The starting design is a 65-residue helical minibinder with an acidic N-terminal loop, and it takes up no reliably predicted position on its target, a formamidopyrimidine-DNA glycosylase catalytic domain-containing protein from Actinoplanes.

Target sequence: MNLLGELLLLAYDDEGRKIHDGTRLDYGLGGALLLELTLSGRIDVVGKAVVVIDPSPTGDPLVDDALARIRDDSRARKPGYWVGKFAKGTRQRVLDHLVLREILRVEHGTVLWIFPKTTYPAAHGAEPTAETDARQRMRTAVTTTGAVDARTAALCSLVSATDMNRKVFADLDRRRVTARLKEISEGDWASAAVKRAIQDVQTAVMAGAIAATTAAATGSG

Starting binder: DDDEEAPFTEEQSRKIKELMPEILAAKDPEAQAQKFIDEAEAAGDKALKEYLESFKQYVKEEAAQ

Structure prediction before any mutation:
């Protein structure tokens, strides 16, 4: 399971309803694409620009489409540019992929008897194993002092950037969670360059989601 | 949101995309990056020089793994 699937599953309940802000989730998924590319050695953030280090495909079609878009752009862009571009349409592609993998199923219904509504319940009536595994990895990372792997650190950065910490770590002391997540972000799980790139993407997700949420709220006259 | 502003011009971006594969393919990537840094300095291209210094640090840190 990639970071996109893990982050999305955390934002949906088992009945297939989204239980987290859709704009923040969309920007988080845009960030997850950049983090998958960073962790796989395909991109880095150098001199404030996202650049392709290795153009070879990862084997994940969604991640590879993002790589091609970055590679084919005539300009070197900031992380926030790509987070915003990828925030459009990525959630649906992740949902479709999880349905294809029989992790989720699709249900077509209606609201108020005339408006189509589609939900994405868990395919087998219980929390997907991939979601349970992601929750356990993050919980172990936060509740112990041991080493944390790069993918778990990246997932924690996305959960923080999308404001999911209260939901994901609801039964834990918030100050200890915040302090431990800071320690994790500074850990020895990747090169200094990779950690800086992940931090830049995290910042871009937070800033982009806040700006998009604020723009949607404008109209108070 | 400042995402529309690229940190490099189109010409600078093209140069970055041209030089990075040469650095990565060199038998000594750090030394190759330094050669391009010196060339950018001689050409007065401060933005490109600063970028190449960051990229030299990247290849140095990757080599240390």
């Amino acid at each position: 399971m990639n970071l996109l699937g893990e982050l999305l599953l955390l934002a949906y309940d088992d009945e297939g309803r989204k239980i987290h802000d859709g704009t923040r989730l969309d920007y988080g998924l845009g960030g997850a694409l950049l983090l998958e590319l960073t962790l796989s050695g395909r991109i880095d953030v150098v001199g404030k620009a996202v650049v392709v280090i290795d153009p070879s495909p990862t084997g994940d079609p969604l991640v590879d489409d993002a790589l091609a878009r970055i590679r084919d752009d005539s300009r070197a862009r900031k992380p926030g540019y790509w987070v915003g571009k990828f925030a459009k349409g990525t959630r649906q592609r992740v949902l479709d992929h999880l349905v294809l993998r029989e992790i989720l199923r699709v249900e077509h219904g209606t609201v108020l008897w005339i408006f189509p509504k589609t939900t994405y319940p868990a395919a087998h009536g219980a929390e997907p194993t991939a979601e349970t595994d992601a929750r356990q990895r993050m919980r172990t990372a936060v509740t112990t002092t041991g080493a944390v792997d790069a993918r778990t650190a990246a997932l924690c950065s996305l959960v923080s950037a999308t404001d999911m910490n209260r939901k994901v770590f609801a039964d834990l002391d918030r100050r200890r969670v915040t302090a431990r997540l800071k320690e994790i972000s500074e850990g020895d799980w990747a090169s200094a360059a990779v950690k800086r790139a992940i931090q830049d993407v995290q910042t871009a997700v937070m800033a982009g989601a806040i700006a998009a949420t604020t723009a949607a709220a404008t109209g108070s006259g | 949101d400042d995402d529309e502003e690229a940190p490099f011009t189109e010409e600078q971006s093209r140069k970055i995309k041209e030089l990075m594969p040469e650095i990565l393919a060199a038998k000594d990537p750090e030394a190759q990056a330094q050669k391009f840094i010196d060339e950018a300095e001689a050409a007065g291209d401060k933005a490109l020089k600063e970028y190449l210094e960051s990229f030299k640090q990247y290849v140095k840190e990757e080599a240390a793994q």

All structures and binding outcomes here are computed, with no experiments behind them. Each design edits the best binder so far, called the reference.

## Design 1

The edits are F to L at loop position 8 and S to A at position 13 in helix 1. Predicted recognition of the target is poorer than in the reference. Neither binder docks reliably, so contacts cannot explain the loss.

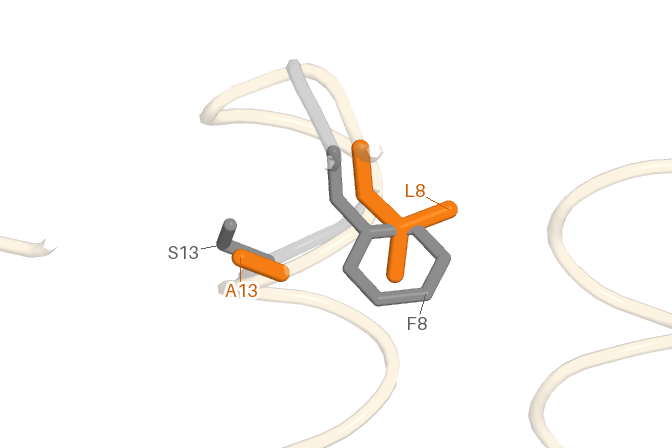
F to L at position 8 and S to A at position 13, overlaid with old side chains gray and new ones orange; target residues, elsewhere blue, are too distant to draw. Here and below, any dashes link polar atoms that lie close in one sampled model; some don't hold up in repeat predictions, and the text doesn't count them.

## Design 2

Helix 3 receives Y to L at position 51 and E to W at position 61. The pair is predicted to impair binding and is dropped. Placement remains uncertain, and neither edit can be blamed alone.

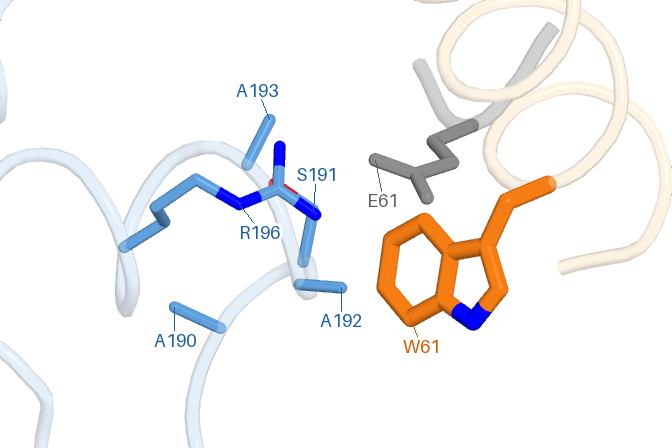
E to W at position 61, with target A190 to A193 and R196.

## Design 3

The edit is D to I at loop position 3. Computed binding comes out weaker than for the reference, again without a dependable structure to interpret.

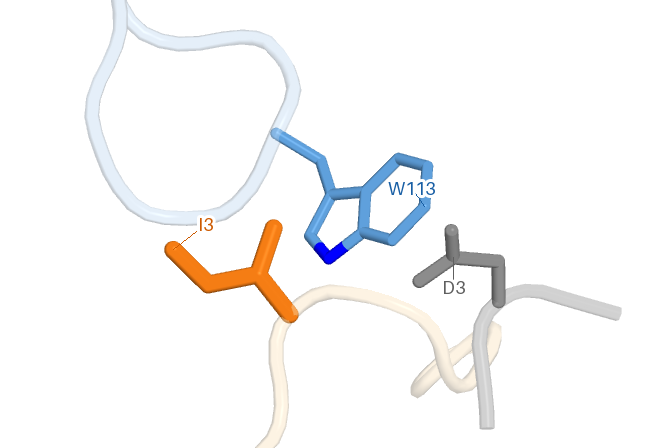
D to I at position 3, overlaid, with target W113.

## Design 4

The edit is F to A at position 55 in helix 3, still on the starting binder. Modelled engagement of the target intensifies greatly, and this design becomes the reference. The binder now has a well-defined placement, although A55 only grazes target V46. The gain probably comes from removing a bulky ring that keeps the helix from seating.

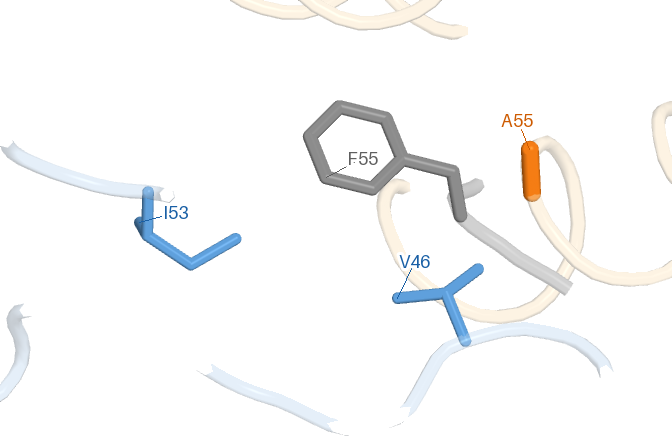
F to A at position 55, with target V46 and I53.

## Design 5

The edits are E to D at loop position 5 and K to R at position 17 in helix 1. E5 makes a backbone hydrogen bond to target K78, while K17 bonds to the target backbone at I70, R71 and D73 and lies against S74 to A76. The pair is classed as about neutral for predicted affinity and is not kept. D5 still bonds to K78 and touches target Y81, and R17 bonds to the backbone of D73 and S74. New contacts from binder A6 and P7 may offset losses at binder I16, M20 and Y58.

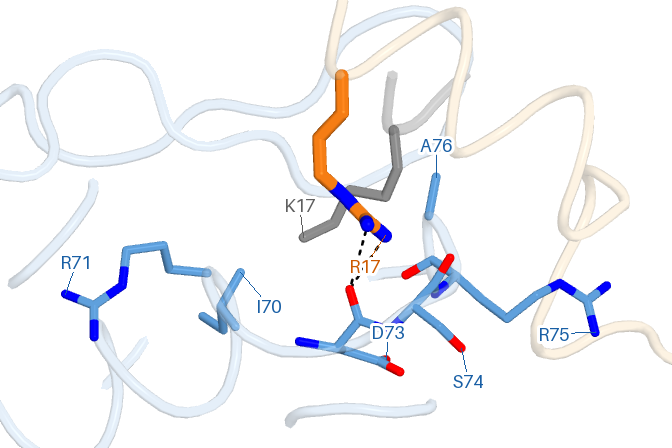
K to R at position 17, with target I70, R71 and D73 to A76.

## Design 6

E to R at position 61 replaces a glutamate that forms a salt bridge with target R196. Predicted recognition about equals that of the reference, which stands. R61 makes no lasting contact, suggesting that the bridge contributes little.

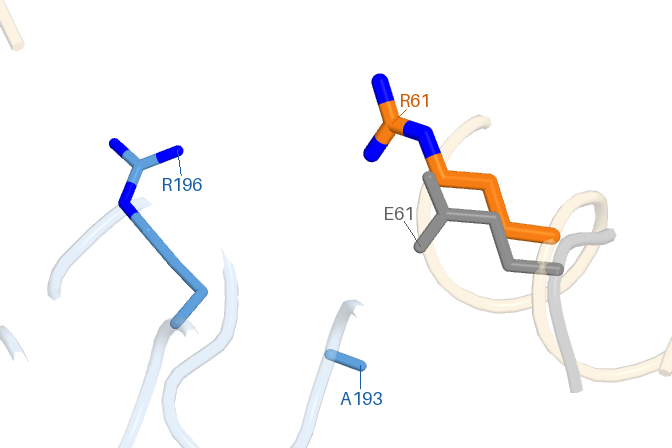
E to R at position 61, with target A193 and R196.

## Design 7

L to Y at position 24 changes a helix 1 residue resting on target I53. The edit merits attention because it severely impairs predicted binding. The binder loses its defined placement, perhaps because the larger, more polar tyrosine cannot fit against this hydrophobic strand residue.

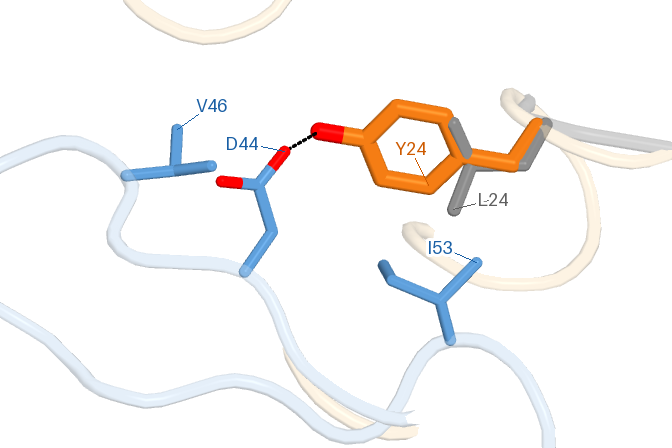
L to Y at position 24, overlaid, with target D44, V46 and I53.

## Design 8

The edit is E to G at position 5, whose backbone bonds to target K78. Computed binding comes out far stronger, making this the reference. G5 pairs with the K78 backbone, the backbones of binder D2 and E4 bond to target R77, and binder D3 forms a salt bridge with target R75. Binder I16 and K17 give up some contacts. Glycine's flexibility plausibly lets the acidic loop lie along this basic stretch of the target.

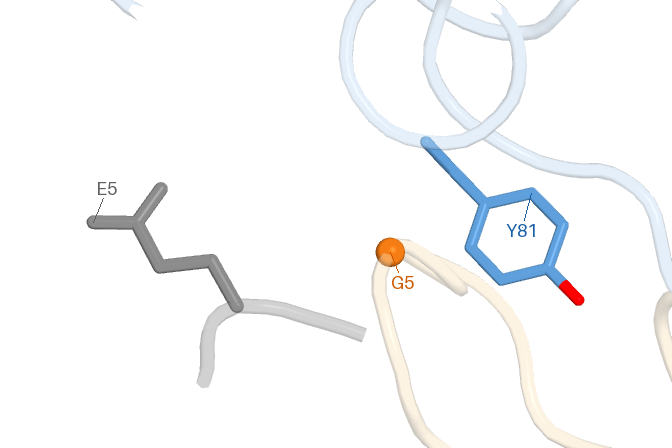
E to G at position 5, overlaid, with target Y81.

## Design 9

The edit is E to Y at position 4, where the backbone bonds to target R77 and the residue touches target Y81. Modelled engagement wanes, so E4 stays. The binder shifts, and the backbones of its Y4 and A6 bond to target K78, while bonds from binder D2, D3 and G5 disappear. The ring seems to push the loop into a less favorable alignment.

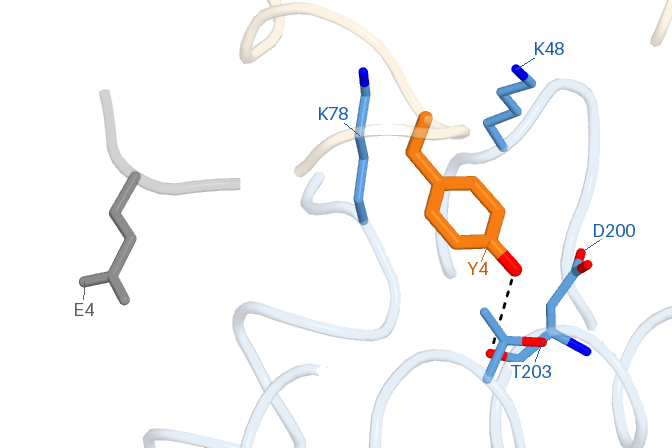
E to Y at position 4, overlaid, with target K48, K78, D200 and T203.

## Design 10

I to L at position 16 alters a helix 1 residue that now has no persistent target contact. The edit is classed as reducing predicted affinity. L16 just brushes target A76, and binder K17 regains a bond to the backbone of target R71. These contacts do not explain the decline.

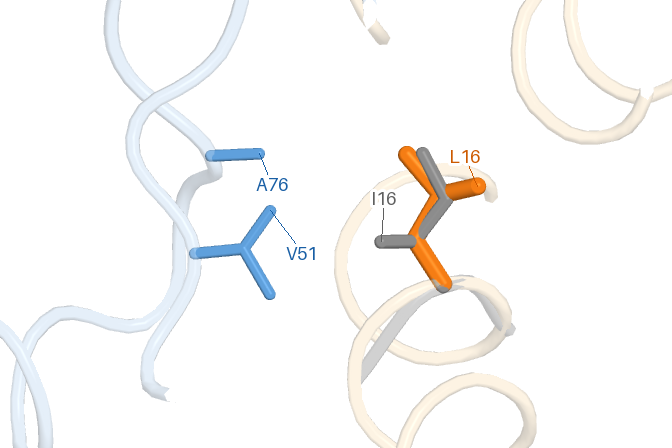
I to L at position 16, with target V51 and A76.

## Design 11

Y to F at position 51 removes the hydroxyl from a ring lying against target V46 and G47. Predicted recognition improves, and the edit is carried forward. Binder F51 contacts target V46 and V51, a pair of valines that probably suits a fully nonpolar ring better.

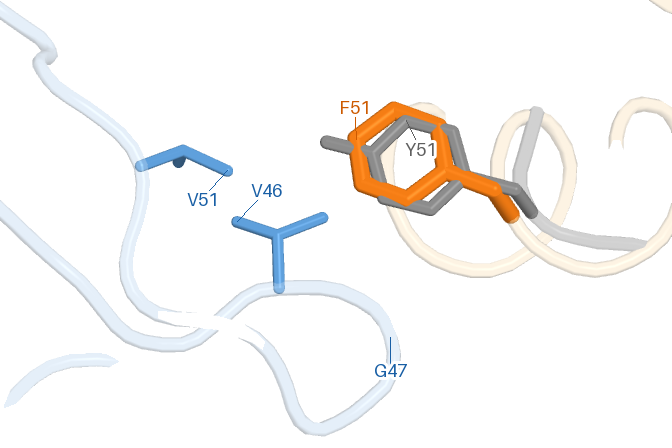
Y to F at position 51, with target V46, G47 and V51.

## Design 12

The edits are F to Y at position 8 and E to L at position 10 in helix 1. F8 touches target A49 and makes a backbone bond to target R75, which E10 also touches. The pair improves predicted binding and becomes the reference. Y8 lies against target K48 and A49 and hydrogen bonds to the K48 backbone, while L10 covers target S74 and R75. Binder D1 and D2 gain salt bridges as D3 loses one. Either the new hydroxyl or the leucine packing could help, and this comparison cannot separate them.

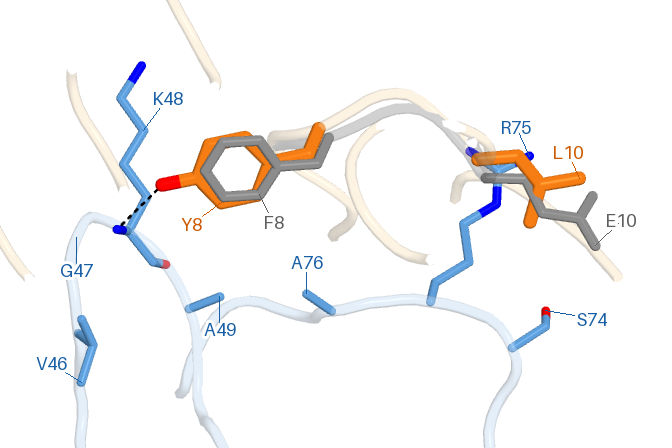
F to Y at position 8 and E to L at position 10, with target V46 to A49 and S74 to A76.

## Design 13

S to M at position 13 replaces a serine that touches target R75 and bonds to the backbone of target A76. Computed binding comes out far weaker than for the reference. M13 still contacts both residues, but binder R14 now sits near the like-charged R75, and binder D1 and D2 lose hydrogen bonds. The longer side chain may crowd a close-fitting site.

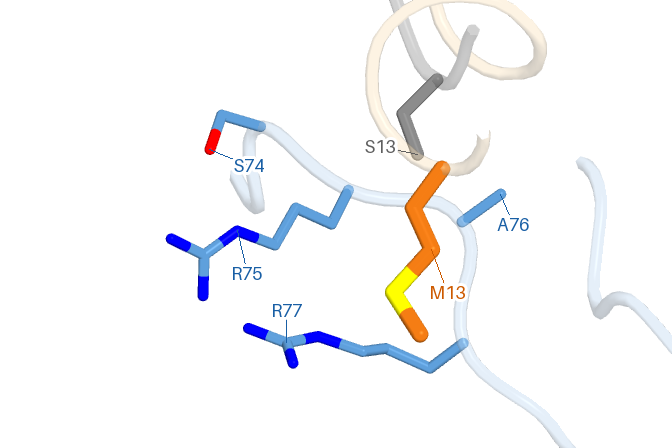
S to M at position 13, with target S74 to R77.

## Design 14

D to E at position 1 lengthens a residue that hydrogen bonds to target S74 and forms a salt bridge with target R75. Modelled engagement persists about unchanged, and the reference stands. E1 makes a backbone bond to target R77, while binder D2 and Q65 each lose an interaction. Binder D3 takes over the R75 bridge, which may compensate.

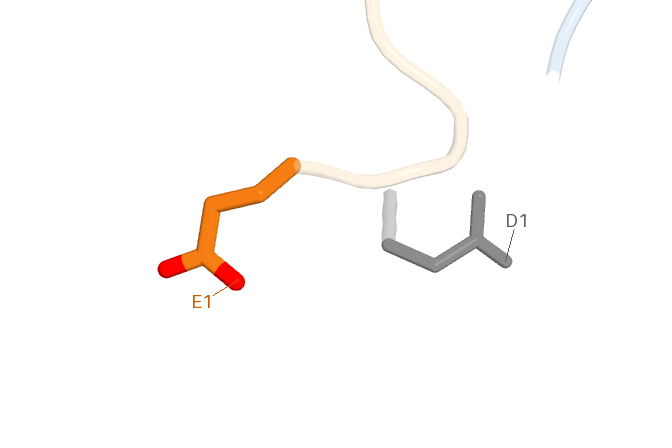
D to E at position 1, overlaid, with no target residue near enough to draw.

## Design 15

D to S at position 1 removes the charge paired with target R75. The edit is classed as roughly neutral for predicted affinity and is not kept. S1 scarcely reaches target R77, but binder D2 bonds to target S74, and both D2 and D3 pair with R75. The neighboring aspartates appear to cover for one another.

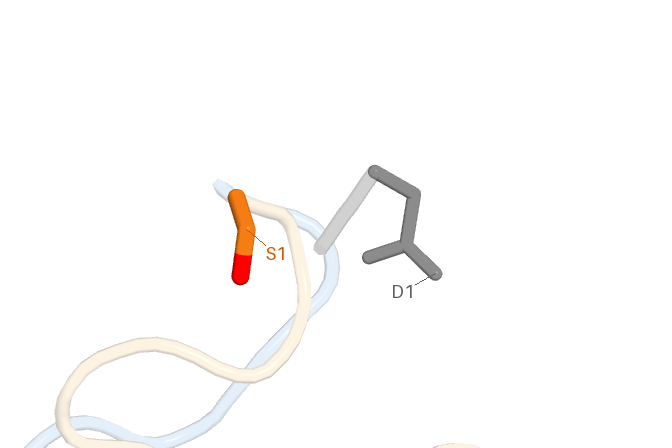
D to S at position 1, overlaid, with no target residue near enough to draw.

## Design 16

Q to T at position 65 shortens the C-terminal residue, which touches target S191 and bonds to its backbone. Predicted recognition about matches the reference, so Q65 stays. T65 keeps the contact without the bond, which seems dispensable.

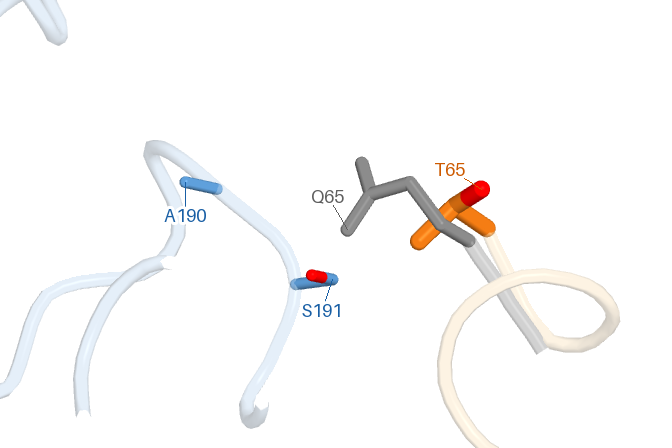
Q to T at position 65, with target A190 and S191.

## Design 17

L to E at position 10 restores glutamate where leucine touches target S74 and R75. The reversal is informative because it hardly moves predicted binding, and the reference keeps L10. E10 touches only R75, and binder D3 regains its salt bridge as D1 and D2 lose theirs. By inference, Y8 supplies most of the gain in design 12.

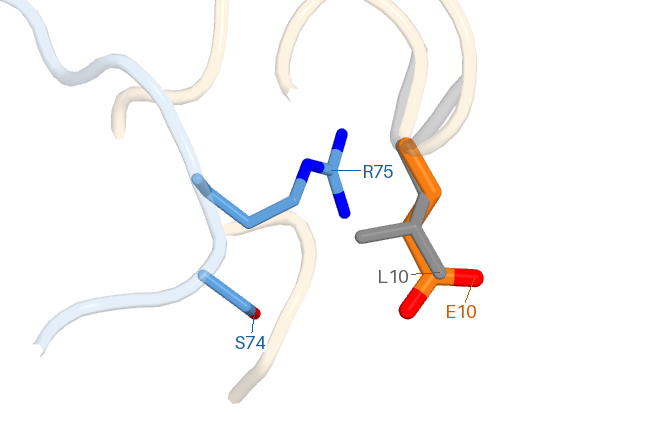
L to E at position 10, with target S74 and R75.

## Overall result

Design 12 ranks best, with a confidently modelled interface and far better predicted binding than the start. It carries F to A at position 55, E to G at position 5, Y to F at position 51, F to Y at position 8 and E to L at position 10.

Final binder: DDDEGAPYTLEQSRKIKELMPEILAAKDPEAQAQKFIDEAEAAGDKALKEFLESAKQYVKEEAAQ

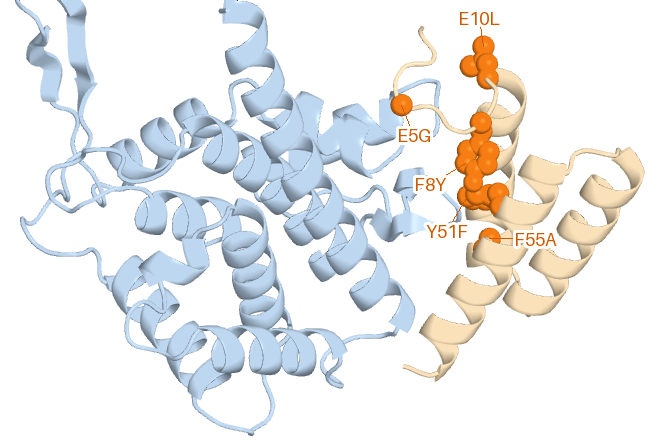
The final complex, with the target pale blue, the binder pale orange and side chains that differ from the start as orange spheres.

The predictions favor a binder that covers two target surfaces. The hydrophobic strand residues V46, V51 and I53 take close-fitting nonpolar or aromatic side chains from binder M20, L24, F51 and Y58, with a small residue at position 55. The basic target loop from D73 to K78 takes an acidic, flexible binder segment containing E4 and G5, along with hydrogen bonds to its backbone from binder S13 and K17. Nearby, tyrosine is favored at position 8, where it can bond to the backbone of target K48.

Binder positions 1, 10, 61 and 65 tolerate the single edits tried. The predictions argue against tyrosine at position 4 and leucine at position 16, and most strongly against added bulk at positions 13, 24 and 55.